Antibody Fv swaps against a HigA-family antidote protein

A proline near the end of a helix marked the binding site, beside a short loop and helical surfaces rich in arginine and histidine. The target was a HigA-family addiction module antidote protein from Betaproteobacteria. Every structure and binding effect described here was computed, not measured.

Target sequence: MQAARHPLPRAPGLPPGVSPRAPWHPGRFLRHNYLAPLGLSQSEAARRLGVSRRRLHELVQGQRDMTPDTAIRCALVFHSDANFWLALQAAWDSFYAWKQLRAQLAGSH

Starting Fv, numbered sequentially along each chain: VH: QITLKESGPTLVKPTQTLTLTCTVSGFSLTDSVVNWIRQPPGKALEWLGVIGALGVAQYNAAFMSRLTITKDNSKNQVVLTMNNMDPVDTATYYCARGHDGDIVGYYDYWGQGTLVTVSS VL: DIQMTQSPSSLSASVGDRVTITCKASQDVFNSLAWYQQKPGKAPKLLIYDATNRFTGVPDRFSGSGYGTDFTFTISSLQPEDIATYFCQQGFDTPFTFGQGTKLEIK

Predicted starting complex, target first:
Amino acid sequence: MQAARHPLPRAPGLPPGVSPRAPWHPGRFLRHNYLAPLGLSQSEAARRLGVSRRRLHELVQGQRDMTPDTAIRCALVFHSDANFWLALQAAWDSFYAWKQLRAQLAGSH
Amino acid sequence: QITLKESGPTLVKPTQTLTLTCTVSGFSLTDSVVNWIRQPPGKALEWLGVIGALGVAQYNAAFMSRLTITKDNSKNQVVLTMNNMDPVDTATYYCARGHDGDIVGYYDYWGQGTLVTVSS
Amino acid sequence: DIQMTQSPSSLSASVGDRVTITCKASQDVFNSLAWYQQKPGKAPKLLIYDATNRFTGVPDRFSGSGYGTDFTFTISSLQPEDIATYFCQQGFDTPFTFGQGTKLEIK
Repeated sequence: MQAARHPLPRAPGLPPGVSPRAPWHPGRFLRHNYLAPLGLSQSEAARRLGVSRRRLHELVQGQRDMTPDTAIRCALVFHSDANFWLALQAAWDSFYAWKQLRAQLAGSH
Repeated sequence: QITLKESGPTLVKPTQTLTLTCTVSGFSLTDSVVNWIRQPPGKALEWLGVIGALGVAQYNAAFMSRLTITKDNSKNQVVLTMNNMDPVDTATYYCARGHDGDIVGYYDYWGQGTLVTVSS
Repeated sequence: DIQMTQSPSSLSASVGDRVTITCKASQDVFNSLAWYQQKPGKAPKLLIYDATNRFTGVPDRFSGSGYGTDFTFTISSLQPEDIATYFCQQGFDTPFTFGQGTKLEIK
């Protein structure tokens, strides 16, 4: 691929593959779609996943990424697809990277 | 409007089984958690258990041997059954929805409560 | 079980006063702490969740702070309708446990 010869547009549109709406953080998805239906506390979720209480807490609060290690643990414990968890994280990351860049371009004063 | 209401007997004899029904309105049990919590007269609230959207219950270990929580989604009812009642189980019993409907650990809407007295 | 200890157990204050109630958890509960108001003969009402967030419709005079094991609930300017018992509650680990309560009276 050749290097771009033009600067970024001053007000670029939504990049392909970026969600137009704020996606759920993977930790929020875990809390509402796995912990809540099973009635599980954060402490019990940490125990089942074999992770520290702080690591689980930060994940469900959206303060920590769904890492590949955590995604594998979720797949094993909840019988889900590990790539599903990684895709949720990618959607989150791309949305907020775009939002930050857009704000920087708009707020150049 | 979100409401919860407890119903059942107000007087139970020692050793009998208590059955309380929580009838909910304004939200669906299919995507919510409901808790049972009691308050003995003049004492702190005690969490008894929770039932999740899939009908899986989690219990306070202190009550686990004699406590069952079930639900019927189509009737909007959550049922508490507590065996072998004792005078120390005299309390006001509440059902309460998880915060935002589905948060385990906090309770945003509570029923009015029902006082259950356990006495000879 | 995580024990929740409130201080003081009772408190008397005047309308307009700043009121502070503390809560200590026996183990780290991170920000998983709520505050409830209970008036005589009524069910508790949720005021604060996740240590600092006001529940919908709760007046600005109610606030919470803290993280880990030490938490504070504050009423910035006491109103007559604030007569109640206030409870902290941890929501991190089962059994979810409550403080013994602080009874607030107006002088």

The first mutant was light-chain S32N, in CDR-L1, where serine hydrogen-bonded to target Q42. Versus the template (the best design so far, here the start), S32N was predicted to bind better. Asparagine kept that bond and added one to target H57, probably because its longer amide could bridge the two residues. The swap was carried forward.

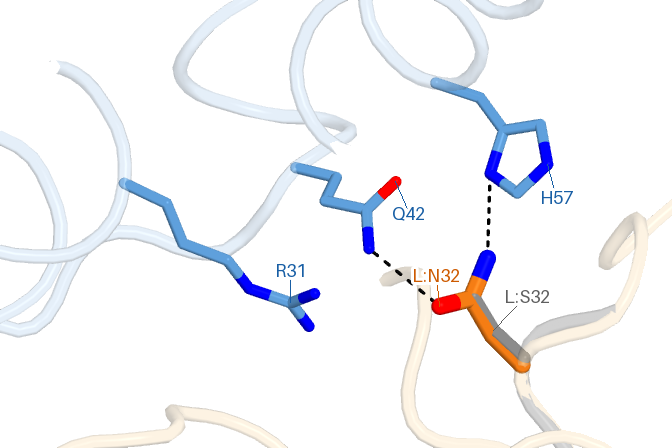
Light-chain S32N near target R31, Q42 and H57, with the old side chain gray, the new one orange and target residues blue. In every panel, a dashed line is a polar contact in that particular model; a bond that most other predictions lack is treated as absent in the text.

Heavy-chain D102L came with light-chain N31L/F92Q. D102 had touched target H32 and A36, N31 target Q61, and F92 target Q42, S43 and R53. With these swaps, predicted affinity decreased sharply. The leucines packed against target histidines but could not make the old hydrogen bonds, while Q92 bonded to target S43 without the ring's packing. Any of these losses could have contributed, and the template stood.

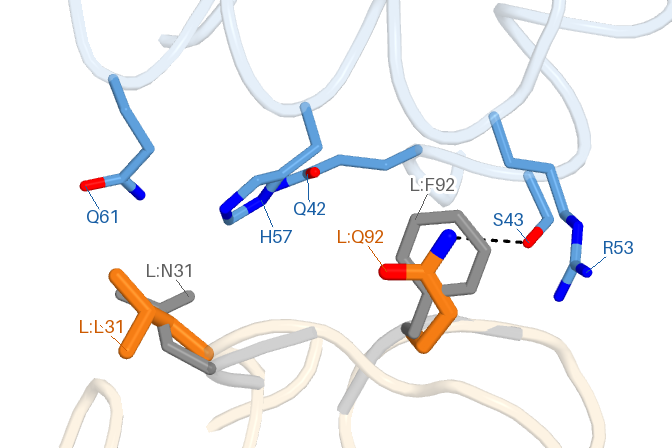
Light-chain N31L/F92Q with target Q42, S43, R53, H57 and Q61.

Light-chain F92L alone replaced the CDR-L3 ring lying against target Q42, S43 and R53. The F92L variant showed essentially unchanged binding in the model and was not kept. Leucine retained the packing against target Q42 and backbone bonding to S43, suggesting that the ring was dispensable.

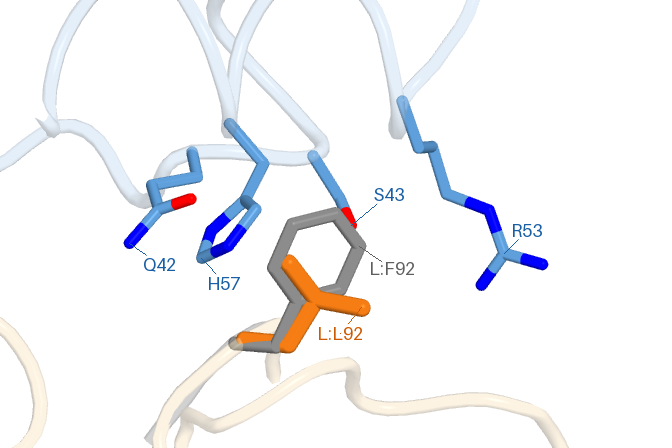
Light-chain F92L with target Q42, S43, R53 and H57.

Light-chain F92L returned with heavy-chain A53Y/H99V. A53, in CDR-H2, had met target P37 through packing and a backbone hydrogen bond; H99 had no lasting contact. The predicted outcome was a more stable complex, and all three swaps entered the template. Y53 extended both kinds of contact to target A36, V99 stayed clear, and L92 behaved as before. Covering the nonpolar helix end with a ring plausibly helped, though that swap was not isolated.

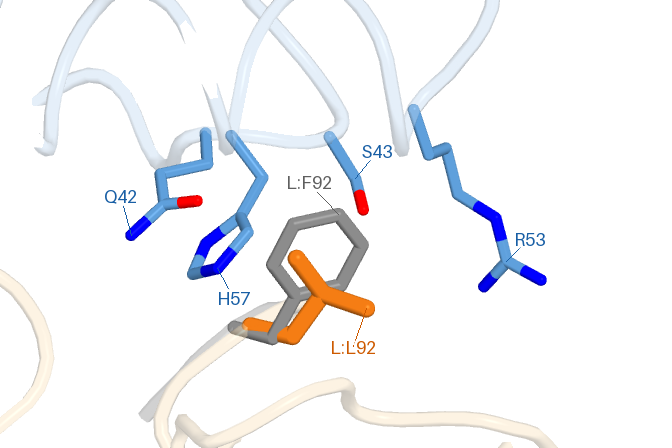
Light-chain F92L in the combined mutant, with target Q42, S43, R53 and H57.

Next came heavy-chain V56I and light-chain N31S/F96Y. V56 had rested on target L38 and F96 on target S41, while N31 grazed target H57 and Q61. Predicted binding stayed put, as did the template. I56 and Y96 kept the same partners, as might be expected of conservative swaps, and a bond from S31 to target H57 brought no net gain.

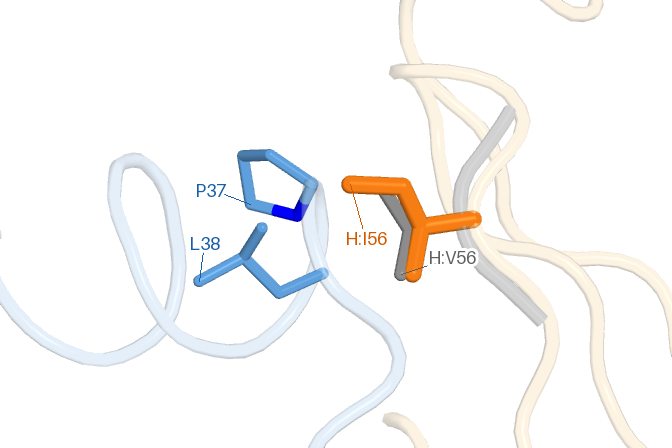
Heavy-chain V56I with target P37 and L38.

Heavy-chain I103W/V104W was paired with light-chain N32S. In CDR-H3, I103 had packed against target R31 and V104 against target G39 and L40; N32 bridged target Q42 and H57. Relative to the template, the swaps made the predicted interaction far weaker and were dropped. No reliable bound structure emerged. The tryptophans may have crowded the interface, and serine undid an earlier gain.

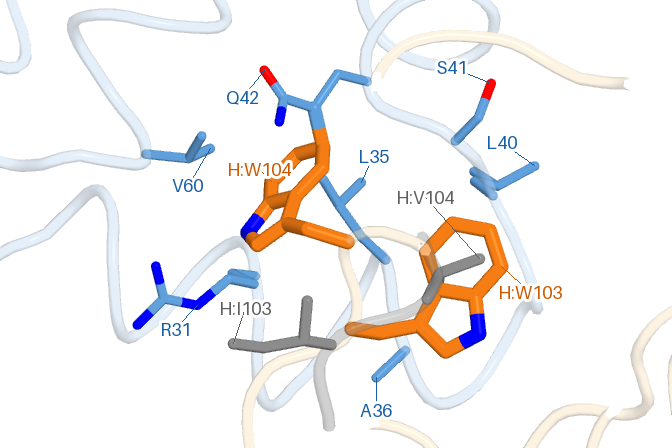
Heavy-chain I103W/V104W with target R31, L35, A36, L40, S41 and Q42.

Heavy-chain Y53I/I103L came with light-chain D93N. Y53 had covered target A36 and P37, I103 touched target R31, and D93 formed a salt bridge with target R47. Versus the template, this mutant was predicted to bind far worse and was set aside. Its placement was uncertain, so the lost ring and charge remained only possible causes.

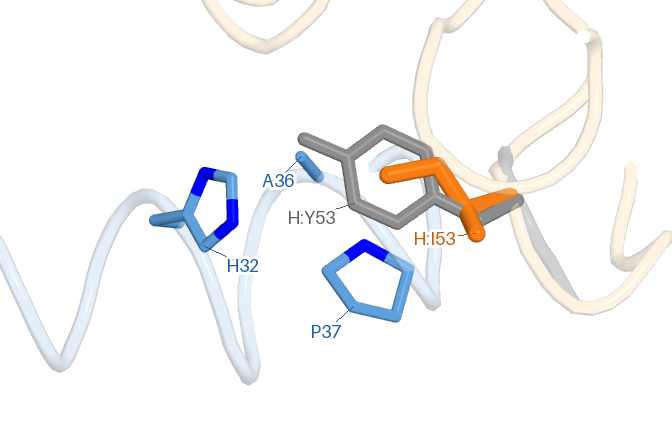
Heavy-chain Y53I with target H32, A36 and P37.

Heavy-chain D102E joined light-chain N31Y/L92R. D102 had bonded to target H32, N31 brushed target H57 and Q61, and L92 met target Q42 and S43. With these swaps, affinity was expected to decrease steeply, and the template held. The model found no convincing arrangement, though an arginine so near target R53 might have been repelled.

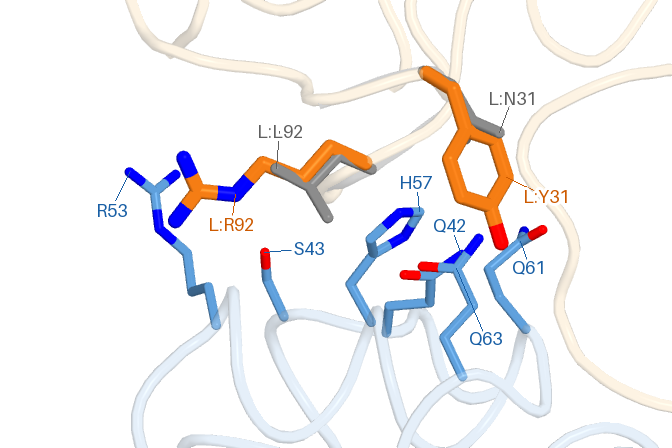
Light-chain N31Y/L92R laid onto the template's pose, with target Q42, S43, R53, H57 and Q61.

Light-chain L92F restored the ring where leucine packed against target Q42 and bonded to S43. The L92F variant showed reduced binding in the prediction and was discarded. Phenylalanine regained packing against target S43 and R53, so the contacts did not explain the decline. Since the opposite swap had been neutral earlier, the preference apparently depended on the surrounding sequence.

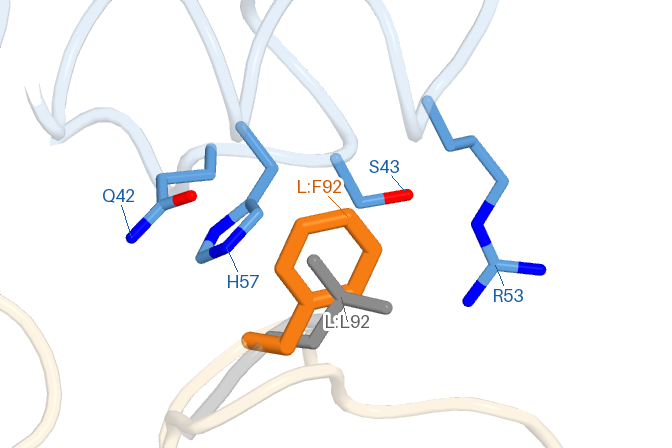
Light-chain L92F with target Q42, S43, R53 and H57.

Heavy-chain L54Y accompanied light-chain N32D/D93I. L54 had held target P37, N32 target Q42 and H57, and D93 target S43 and R47. The computed outcome was a greatly destabilized complex, and nothing was kept. Y54 preserved the old contacts, but D32 lost target Q42, I93 lost the salt bridge, and heavy-chain Y53 lost its backbone bond to target A36. These polar losses probably added up.

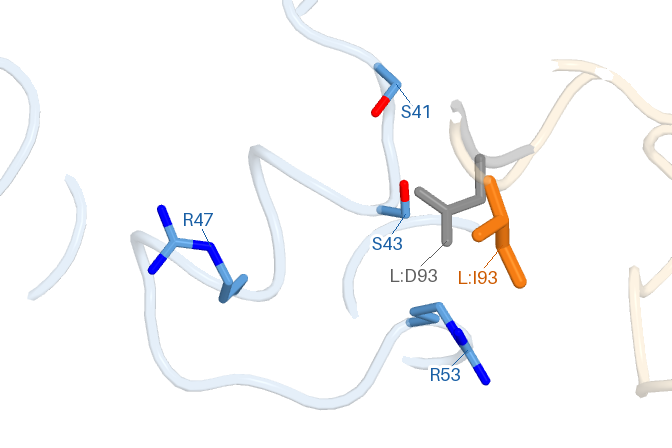
Light-chain D93I with target S41, S43, R47 and R53.

Heavy-chain Q58N was combined with light-chain N32D/L92F. Q58 had bonded to the backbone of target L38 and packed against G39; N32 bridged target Q42 and H57, and L92 met target Q42 and S43. Predicted binding went down, leaving the template in place. N58 bonded to the backbone of target L38 and G39, and D32 kept the bridge this time. The contacts offered no clear cause, but L92F alone had already been unfavorable.

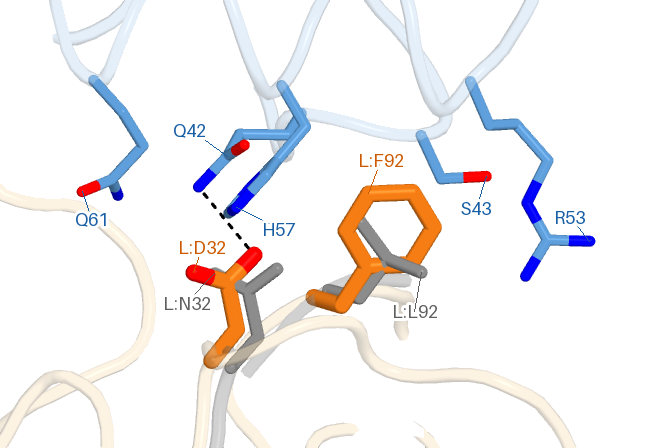
Light-chain N32D/L92F with target Q42, S43, R53, H57 and Q61.

Heavy-chain D100G/Y106L came with light-chain D50T. Neither CDR-H3 residue had touched the target consistently, and D50, in CDR-L2, only skimmed target Q61. Relative to the template, the swaps made the modelled interaction stronger, and all were carried forward. None of the new residues made a lasting contact that explained this. Altered loop shape or reduced negative charge may have acted indirectly.

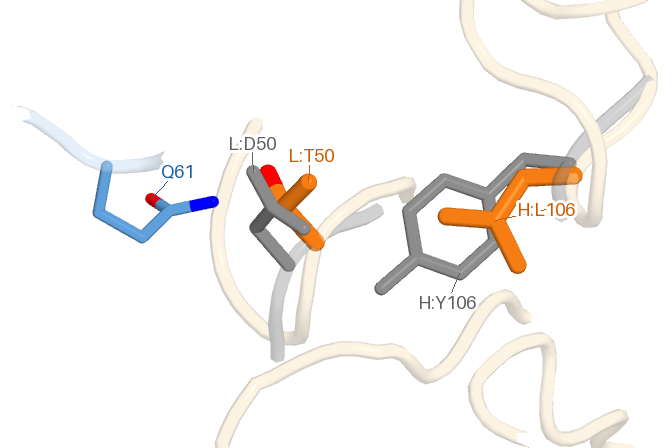
Light-chain D50T and heavy-chain Y106L with target Q61.

Heavy-chain G52Q/G55D was tried with light-chain N32S. Both CDR-H2 glycines had lightly touched the helix end at target P37, while N32 bridged target Q42 and H57. Versus the template, the mutant was predicted to bind far worse and was dropped. It could not be placed with confidence. Besides the cost of losing asparagine, the added side chains may have crowded or strained the loop.

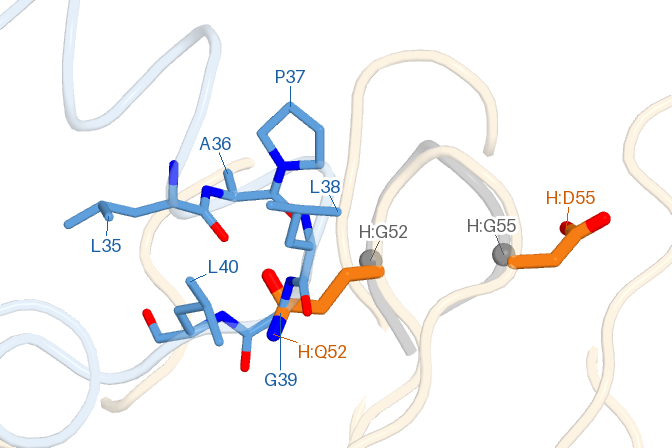
Heavy-chain G52Q/G55D laid onto the template's pose, with target L35 through L40.

Heavy-chain D102T joined light-chain N32M/T94Q. D102 had formed a salt bridge with target R31 and a hydrogen bond with H32; N32 held its bridge, and T94 grazed target S41. With these swaps, expected affinity decreased greatly, so the template stayed. No dependable complex was obtained, but the missing carboxylate and amide were plausible causes.

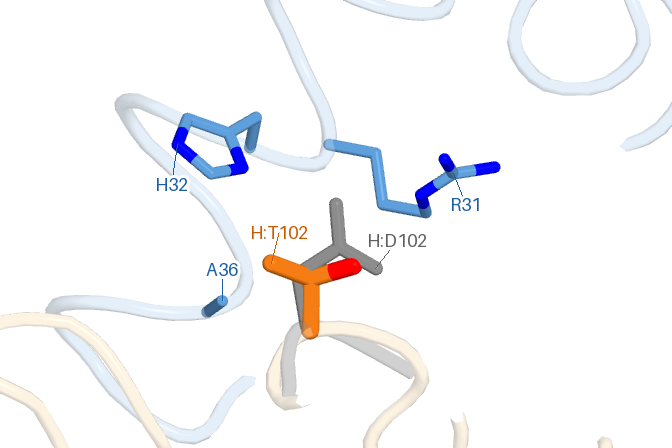
Heavy-chain D102T laid onto the template's pose, with target R31, H32 and A36.

Heavy-chain V56S came with light-chain N31Y/N32Q. V56 had packed against target L38, N31 bonded to target Q61, and N32 to target Q42 and H57. The variant showed much reduced binding in the model and was not kept. The Fv shifted: Y31 and Q32 leaned on target H57, S56 left target L38, and heavy-chain Q58 lost target L38 and G39. Weaker nonpolar packing and a bulkier CDR-L1 may together have unseated it.

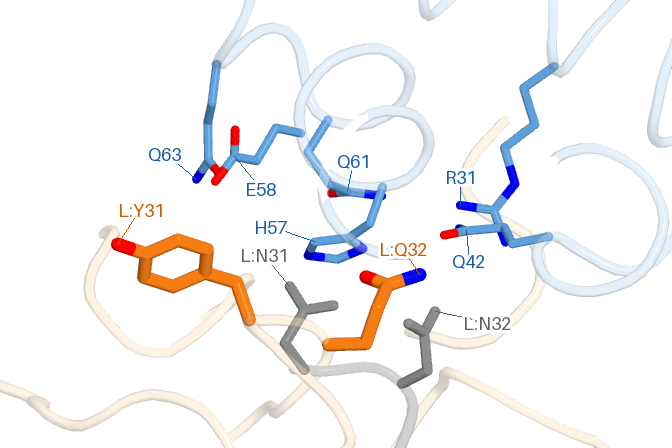
Light-chain N31Y/N32Q with target R31, Q42, H57, E58, Q61 and Q63.

Heavy-chain G55L/V56L was paired with light-chain Q27Y. G55 had brushed target P37, V56 rested on target L38, and Q27 hydrogen-bonded to target R53. The predicted outcome was a less stable complex, and the swaps were dropped. L56 still met target L38, L55 found no steady partner, and Y27 only packed against target R53. The lost bond or the loss of glycine's flexibility could have been responsible.

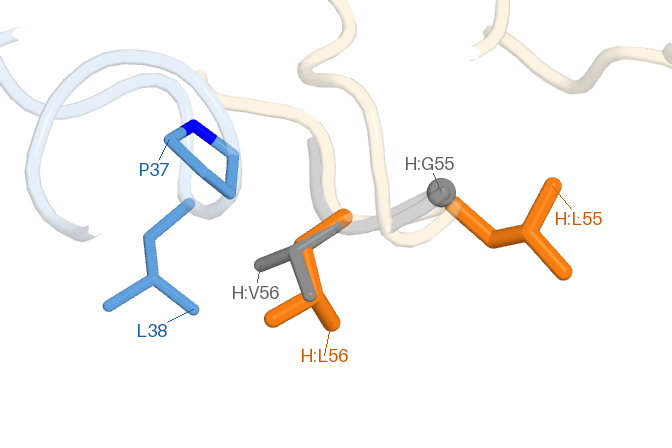
Heavy-chain G55L/V56L with target P37 and L38.

The best design overall carried heavy-chain A53Y/H99V/D100G/Y106L and light-chain S32N/D50T/F92L. It was predicted to bind far better than the start, with a confidently modelled interface.

Final Fv: VH: QITLKESGPTLVKPTQTLTLTCTVSGFSLTDSVVNWIRQPPGKALEWLGVIGYLGVAQYNAAFMSRLTITKDNSKNQVVLTMNNMDPVDTATYYCARGVGGDIVGLYDYWGQGTLVTVSS VL: DIQMTQSPSSLSASVGDRVTITCKASQDVFNNLAWYQQKPGKAPKLLIYTATNRFTGVPDRFSGSGYGTDFTFTISSLQPEDIATYFCQQGLDTPFTFGQGTKLEIK

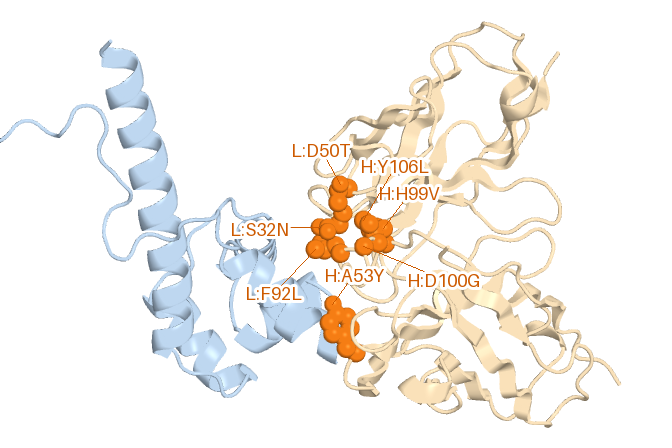
The final complex, with the target pale blue, the binder pale orange and side chains that differ from the start as orange spheres.

Across target A36 to L40, the predictions favored nonpolar packing from heavy-chain Y53, L54, V56 and V104, with hydrogen bonds to the target backbone from Y53, L54 and Q58. On the polar surface they favored a short amide at light-chain 32, bridging target Q42 and H57, and leucine at light-chain 92, its backbone bonded to target S43. Acidic heavy-chain D102 and light-chain D28 and D93 met target R31, R54 and R47, respectively, and the light-chain F30 ring covered target R53, R54 and H57, although D28 and F30 were never varied.

The predictions disfavored mutants that put tryptophans at heavy-chain 103 and 104, replaced the CDR-H2 glycines, altered heavy-chain D102 or light-chain N32 or D93, or put tyrosine at light-chain 31. Those swaps all came in combinations, so their individual costs remained uncertain.